Our target was a polyribonucleotide nucleotidyltransferase protein.

Target sequence: MQHVKIPQDRIGVVIGEGGETMREIEQEAEVRLDIDSETGAVAVESVGDPVTALKGPDIVKAIGRGFAPEDALRLLENDMMLFDVIDIDAVARNPNDRKRLKGRLIGEDGRTRELMEDLTGADVAIYGSTLSIIGGPEQVEAVREAAEMILDGAPHGSVYSFLERRHNEMKNQGLEYHQFTG

Starting minibinder sequence: SKEEEIKQIVKLALKYALNLDDEEAAKLFEEVYEALKKRFPGYDEKIKKYILEAIAEYIREKNQ

Co-folded model of the target and the binder:
Amino acid sequence: MQHVKIPQDRIGVVIGEGGETMREIEQEAEVRLDIDSETGAVAVESVGDPVTALKGPDIVKAIGRGFAPEDALRLLENDMMLFDVIDIDAVARNPNDRKRLKGRLIGEDGRTRELMEDLTGADVAIYGSTLSIIGGPEQVEAVREAAEMILDGAPHGSVYSFLERRHNEMKNQGLEYHQFTG
Amino acid sequence: SKEEEIKQIVKLALKYALNLDDEEAAKLFEEVYEALKKRFPGYDEKIKKYILEAIAEYIREKNQ
């Protein structure tokens, strides 16, 4: 049995209307969820295939870090899907610095977050003090590196050039981002 | 490749085993080993190798 903690304001997203989302997670990941709505503590118990159930804790964490449930469930599309979290507070010096760095990661009108998704095929969520990533190993690594460049102060043109190179490398290896899910 | 999928599953199992005590971790590794054999027929020796490597890593991490 695994234990995960999520923000209290994300518990309603995990449960969903009438518990519909919680039941879908339990069915698809083959787990039982025990949610303490007071604390945000979630116990995740394997009740079916142990391999499938290994993804259960990460699905709950992904919703807690700002993913919609349907995006979090992509972790079950195949065995190579990964969940990764970048802690903005590990770099930020204060709350104003966190806000500034978060703004850089999102970009004007969300363009930078969209660019990371479009050029890698990964899903990206920015919530609270984290940037989180769902995708295959190369997709996750490409987003992580782009995000770290942004957090280190790299100009967005350099980040775009990096993402374009990674995009082309993945295409040339026959690894189209939509095929990572299939 | 199927070998890469097996490695990722075992790596994920190790990630969560490190949150468990020795008895619970051993049970998790046993359950994952048996499930991997059903999921990837014909890979028994590679599955065994990766699970044993993960158990060795579990022991190294717990001894710190």
């Amino acid at each position: 049995m695994q234990h995960v903690k999520i923000p209290q304001d994300r518990i309603g997203v995990v449960i969903g209307e009438g518990g519909e989302t919680m039941r879908e997670i339990e069915q698809e990941a083959e787990v039982r969820l025990d949610i303490d709505s007071e604390t945000g503590a979630v116990a995740v118990e394997s009740v079916g295939d142990p391999v499938t159930a290994l993804k259960g804790p990460d699905i709950v964490k992904a919703i807690g870090r700002g993913f919609a449930p349907e995006d979090a469930l992509r972790l079950l599309e195949n065995d190579m899907m990964l969940f990764d979290v970048i802690d903005i507070d590990a770099v930020a010096r204060n709350p104003n610095d966190r806000k500034r760095l978060k703004g850089r990661l999102i970009g004007e009108d969300g363009r930078t977050r969209e660019l990371m998704e479009d050029l890698t095929g990964a899903d990206v969520a920015i919530y609270g003090s984290t940037l989180s990533i769902i995708g295959g190993p190369e997709q996750v690594e490409a987003v992580r590196e782009a995000a770290e460049m942004i957090l280190d102060g790299a100009p967005h043109g350099s980040v775009y050039s990096f993402l374009e190179r990674r995009h082309n490398e993945m295409k040339n290896q026959g690894l189209e981002y939509h095929q990572f899910t299939g | 490749s199927k070998e890469e999928e097996i490695k990722q599953i075992v790596k994920l199992a190790l990630k969560y085993a490190l949150n468990l005590d020795d008895e619970e971790a051993a049970k998790l590794f046993e359950e994952v080993y048996e499930a991997l054999k059903k999921r990837f027929p014909g890979y028994d020796e590679k599955i065994k190798k990766y699970i044993l490597e993960a158990i060795a890593e579990y022991i190294r991490e717990k001894n710190q």

The structures and binding effects that follow, however plausible, were all computed rather than measured.

We began with the mutation E31Q, in the binder's second helix, where the glutamate rested against the target's P50. What it produced in the prediction was essentially unaltered binding. The glutamine lay against the same proline, so this contact probably had no need of a charge. The starting design remained the template, the best design so far, on which the next step would build.

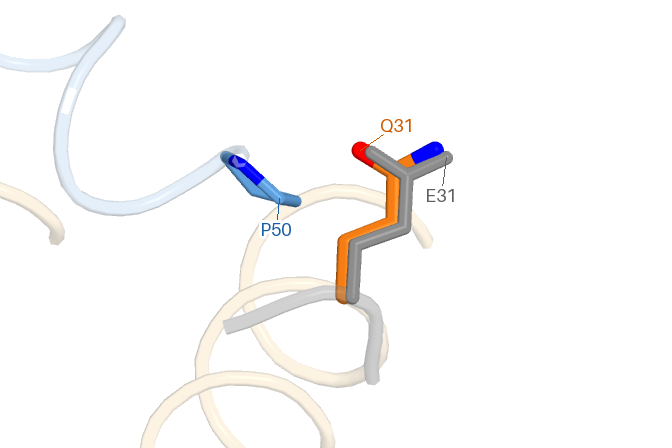
Binder mutation E31Q beside the target's P50, with the old side chain in gray, the new one in orange and target residues in blue. Dashes in these pictures mark polar contacts in a single prediction; the description keeps to bonds found in a majority of the models.

Next came E5R, in the binder's first helix. The glutamate touched the target's D79 and M80, putting its negative charge near that of D79. The likely effect was that binding got much stronger. The arginine still touched both residues and now formed a salt bridge with D79, presumably turning a repulsion into an attraction. E5R entered the template.

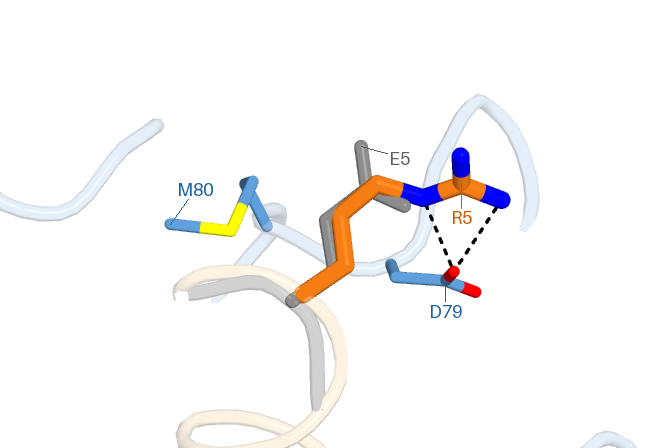
E5R with the target's D79 and M80.

The following step paired R5L with Q8V. Binder R5 had that salt bridge, while Q8, a helical turn along, lay against the target's M80 and L82. As a variant of the template, this was predicted to be a far weaker binder. Leucine still reached D79 and M80 but could not pair with a charge, and valine retained only M80. Either loss could have mattered, and neither mutation was kept.

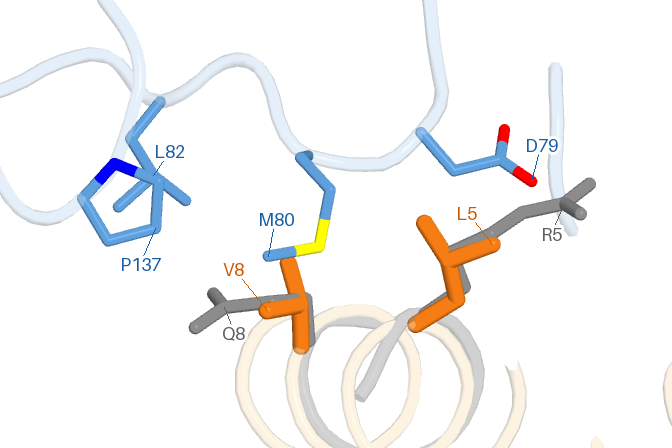
R5L and Q8V with the target's D79, M80, L82 and P137.

Then came E4R, at a first-helix glutamate that touched the target's M80. As a result, predicted affinity roughly held. The arginine preserved that contact and added a salt bridge to the target's E138, yet the template stayed as it was. A new charge pair evidently need not pay, perhaps because water competes well for exposed charges.

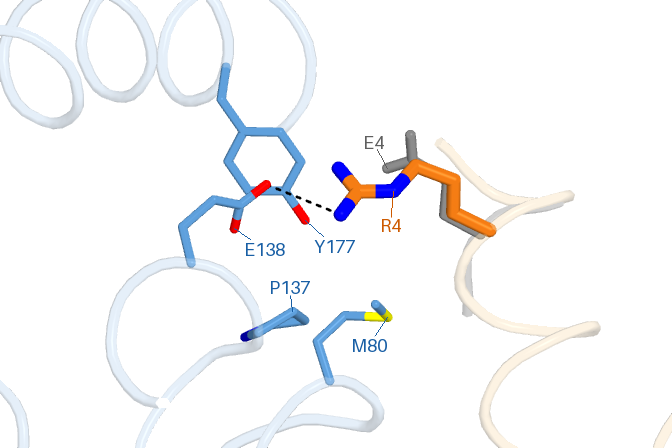
E4R with the target's M80, P137, E138 and Y177.

R5L returned, this time with F40H. Binder R5 paired with the target's D79, which F40, in a binder loop, only grazed. Carrying both mutations, the binder formed a modeled interaction much weaker than the template's. Leucine again kept the contacts without the salt bridge, and histidine found no lasting partner. Both R5L variants had now been rejected, which cast suspicion on the lost bridge, though neither tested it alone.

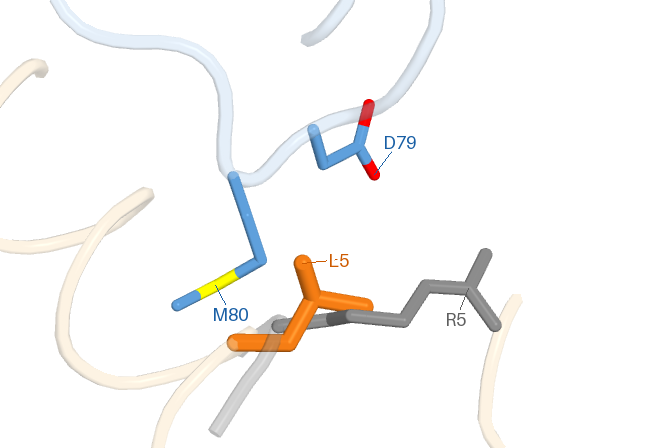
R5L with the target's D79 and M80.

We then modeled A13I, at a first-helix alanine that sat against the target's L54. It appeared to impair binding severely and was dropped. Isoleucine still met L54, but binder E4 lost touch with the target's M80, and binder Y16 no longer nestled against D58. The bulkier, branched side chain may have nudged the helix out of place.

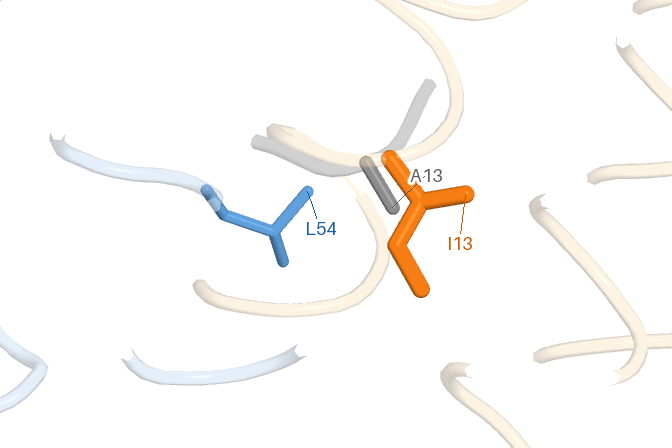
A13I with the target's L54.

Further along that helix, K15Y replaced a lysine that formed a salt bridge with the target's D58. What this produced was far weaker predicted binding, and the lysine stayed. The variant could not be placed reliably on the target, so its contacts were unknown, but losing the positive partner for D58 was a plausible cause.

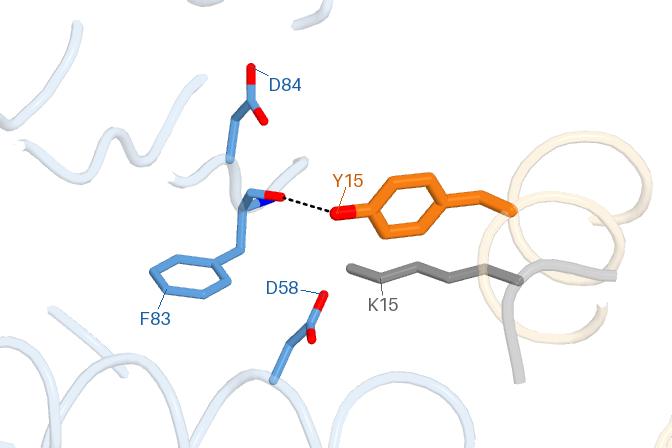
K15Y with the target's D58, F83 and D84.

The next step combined Y43F, in a binder loop, with L52R, in its third helix. Neither original residue had a persistent contact with the target. The likely effect was that binding got stronger, and both mutations joined the template. The new residues also stayed clear of the target, and binder E4 lost its contact with M80. The contacts did not explain the gain, and neither mutation could be credited separately.

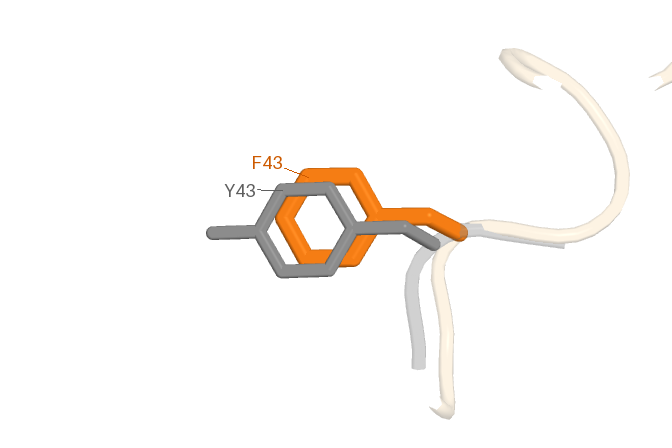
Y43F, with no target residue near enough to be drawn.

A17I then came with R39D. Binder A17, in the first helix, brushed the target's Q2. R39, in the second, formed salt bridges with the target's D49 and D79, leaned on V51 and hydrogen-bonded to T52. Against the template, this variant was computed to be a far weaker binder, with no dependable bound arrangement, and it was discarded. An aspartate facing acidic residues would be expected to repel them, although the larger isoleucine might also have contributed.

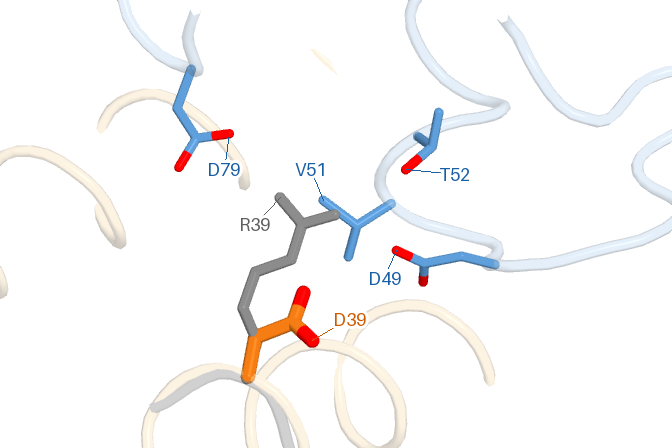
R39D, laid onto the earlier design's pose, with the target's D49, V51, T52 and D79.

Back in the first helix, L12E replaced a leucine lying against the target's L54 and K55. As a result, predicted affinity decreased, and the leucine was retained. The glutamate lost those contacts and sat near the like charge of D58. Binder Y16 gave up its hold on D58 and met L54, while binder N19 came against Q2. Trading a hydrophobic contact for a repulsion probably outweighed these additions.

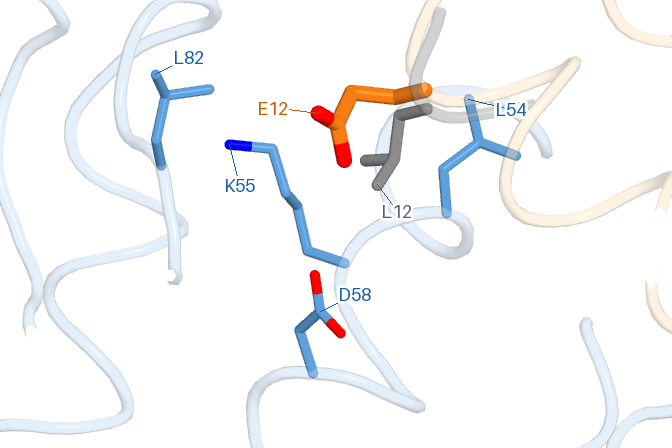
L12E with the target's L54, K55, D58 and L82.

With R5E, the arginine paired with the target's D79 went back to the original glutamate. Carrying this reversal, the binder formed a far weaker predicted interaction than the template did. The contacts with D79 and M80 survived, but like charges faced each other again. This single mutation supported the inference that charge was what counted here, and R5 stayed.

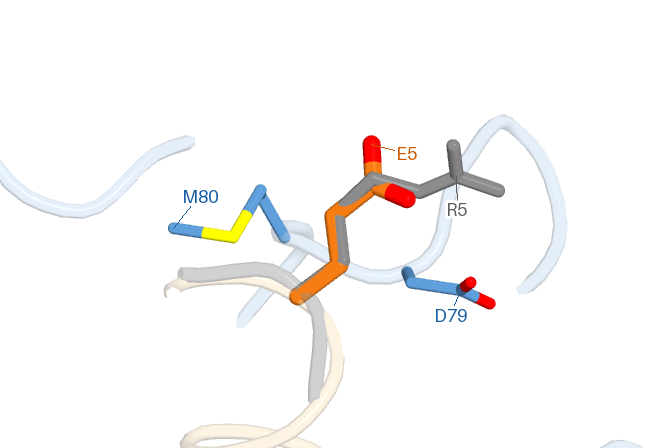
R5E with the target's D79 and M80.

What we modeled next was L36Q, at a second-helix leucine resting on the target's V51. It appeared to impair binding greatly, and was not carried forward. No trustworthy complex emerged to inspect, but a polar amide would likely be a poor substitute for leucine against a hydrophobic valine.

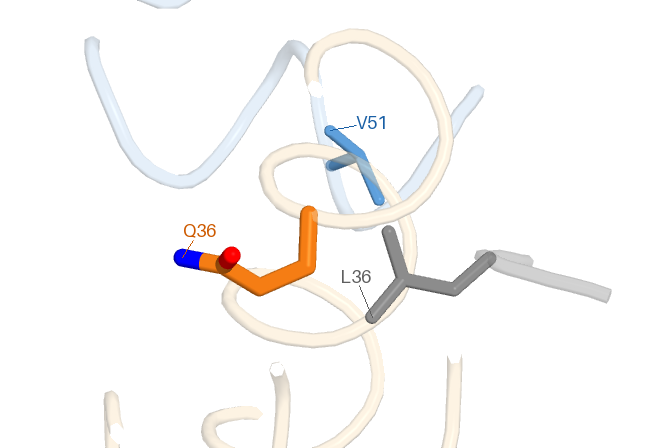
L36Q, laid onto the earlier design's pose, with the target's V51.

Y16Q took us back to the first helix. The tyrosine lay against the target's Q2, P57 and D58, hydrogen-bonding to the side chain and backbone of D58 and, through its own backbone, to Q2. What the mutation produced was tighter predicted binding, and it entered the template. Glutamine kept the backbone bond to Q2 and the P57 contact, let go of D58 and hydrogen-bonded to the backbone of L54. Binder L20 and L28 also gained contacts with the target's Q2 and L54, respectively. The slimmer side chain may have let the surrounding surfaces fit more closely.

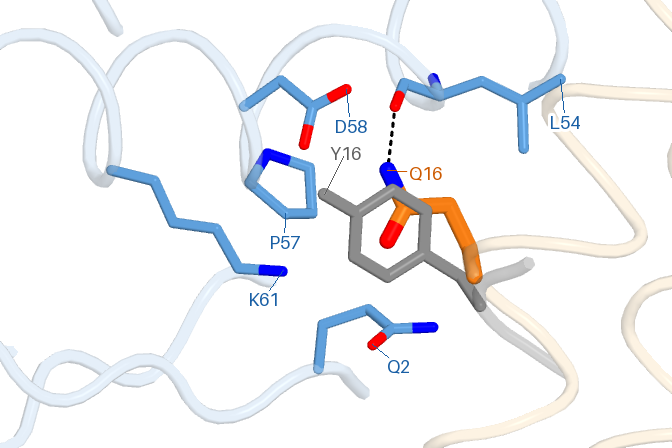
Y16Q with the target's Q2, L54, P57, D58 and K61.

L12K and L36M then arrived together, replacing the binder leucines on the target's L54 and K55 and on V51, respectively. The likely effect was that binding got weaker, so both leucines stayed. Lysine kept its predecessor's contacts and hydrogen-bonded to the backbone of the target's M81, while methionine hardly reached V51. Binder N19 gained a hydrogen bond to Q2, but the new L20 and L28 contacts disappeared. Poorer hydrophobic fit was a possible cause, though it could not be pinned on either mutation.

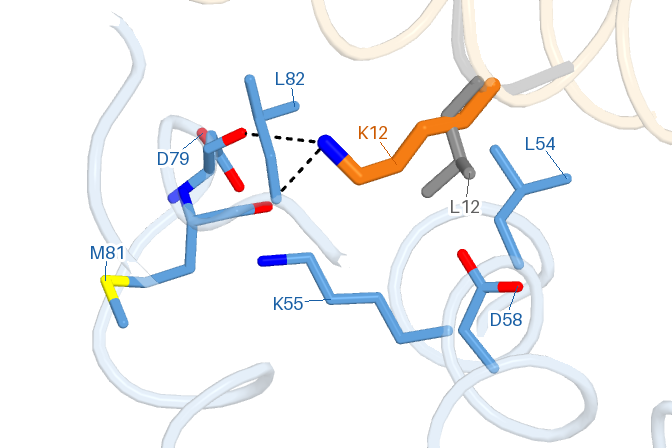
L12K with the target's L54, K55, D58, D79, M81 and L82.

Q16T changed the binder glutamine that touched the target's P57 and hydrogen-bonded to Q2 and the backbone of L54. As a variant of the template, it was a weaker binder in the prediction and was set aside. Threonine touched Q2 and L54 without those hydrogen bonds, and binder L20 and V32 lost their respective contacts with Q2 and L54. So being smaller than tyrosine was apparently not enough, and glutamine's reach and amide probably mattered too.

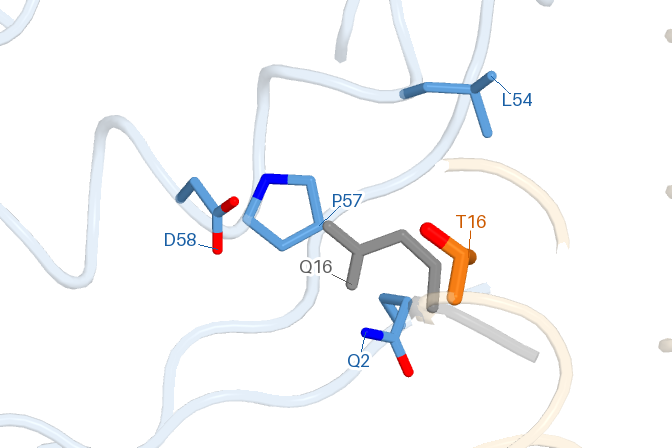
Q16T with the target's Q2, L54, P57 and D58.

Another step joined L12F to A35N. Binder L12 rested on the target's L54 and K55, and A35, in the second helix, on P50. As a result of the pair, computed affinity fell sharply, and neither was adopted. The variant's position on the target was uncertain. Both mutations added bulk at existing contacts, so crowding at either site was conceivable.

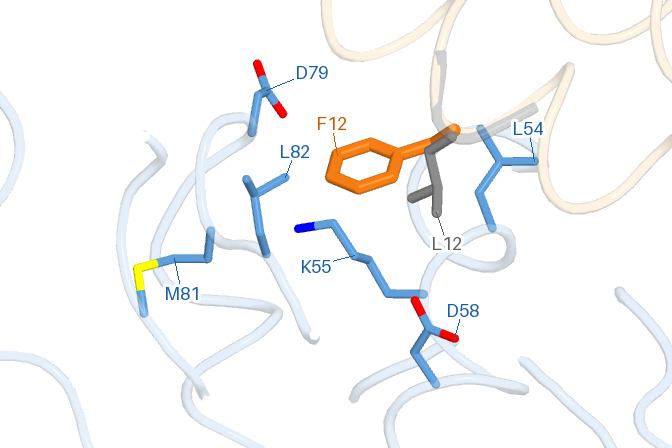
L12F with the target's L54, K55, D58, D79, M81 and L82.

K15H revisited the binder lysine that paired with the target's D58 and, in this template, also hydrogen-bonded to the backbone of F83. Carrying histidine, the binder formed a weaker modeled interaction than the template's, and K15 stayed. Histidine held no lasting contact, and binder L28 slipped off the target's L54. Like tyrosine earlier, this mostly uncharged ring probably could not stand in for lysine's long, positive side chain.

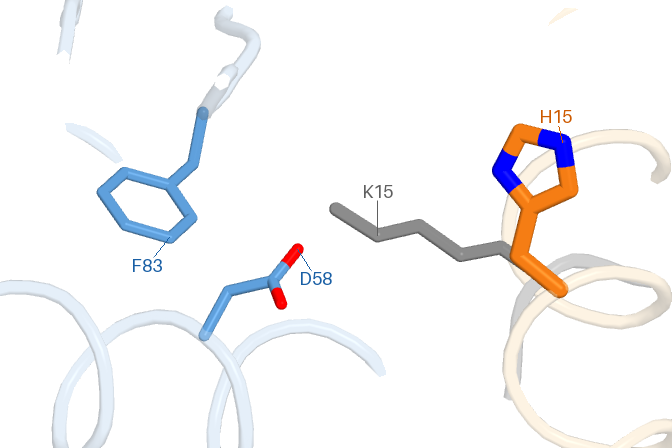
K15H with the target's D58 and F83.

We also modeled L20I, at a binder loop leucine touching the target's Q2. It appeared to leave binding about the same, and the template was unchanged. Isoleucine kept the contact, while binder E24 gained a hydrogen bond to the backbone of the target's M1. This loop position seemed to tolerate either hydrophobic shape.

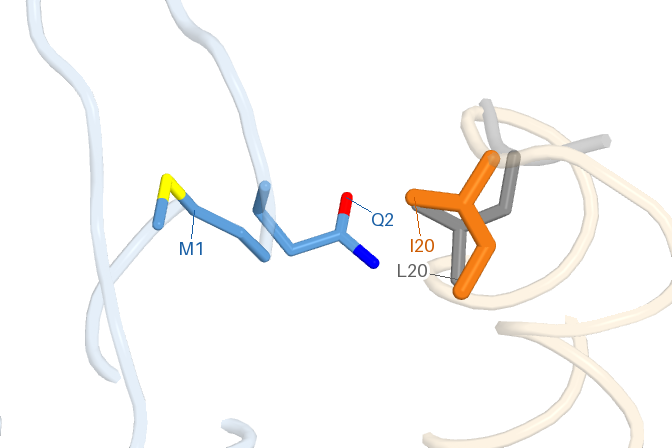
L20I with the target's M1 and Q2.

That left the template carrying E5R, Y16Q, Y43F and L52R as the best design overall. It had a confidently modeled interface and was predicted to bind far better than the starting design.

Final sequence: SKEERIKQIVKLALKQALNLDDEEAAKLFEEVYEALKKRFPGFDEKIKKYIREAIAEYIREKNQ

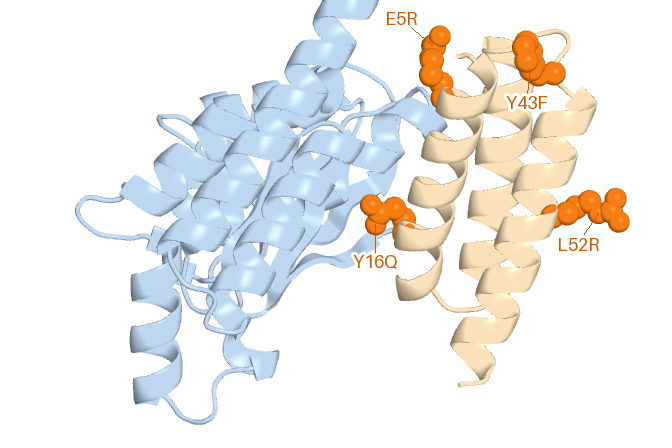
The whole final complex, with the target in pale blue, the binder in pale orange and the side chains that differ from the start as orange spheres.

So what did this target want from a binder? The predictions favored positive side chains facing its acidic residues: arginine at binder position 5 for D79, lysine at 15 for D58 and, on the less direct evidence of a paired mutation, arginine at 39 for D49 and D79. They also favored well-fitted hydrophobic residues, with leucine at 12 and a small alanine at 13 against the target's L54, and leucine at 36 against V51. Binder I9, L28 and V32 added to those contacts but were never varied. At binder position 16, glutamine, which reached the backbone of the target's L54, was preferred to tyrosine or threonine. Binder positions 4, 20 and 31 tolerated the substitutions tried, and the benefit of F43 with R52 remained unexplained.

The things to avoid, by these same predictions, were negative charges near the target's D79 or D58, rings in place of the binder's K15, extra bulk at its position 13, and polar replacements for its leucines on L54 and V51.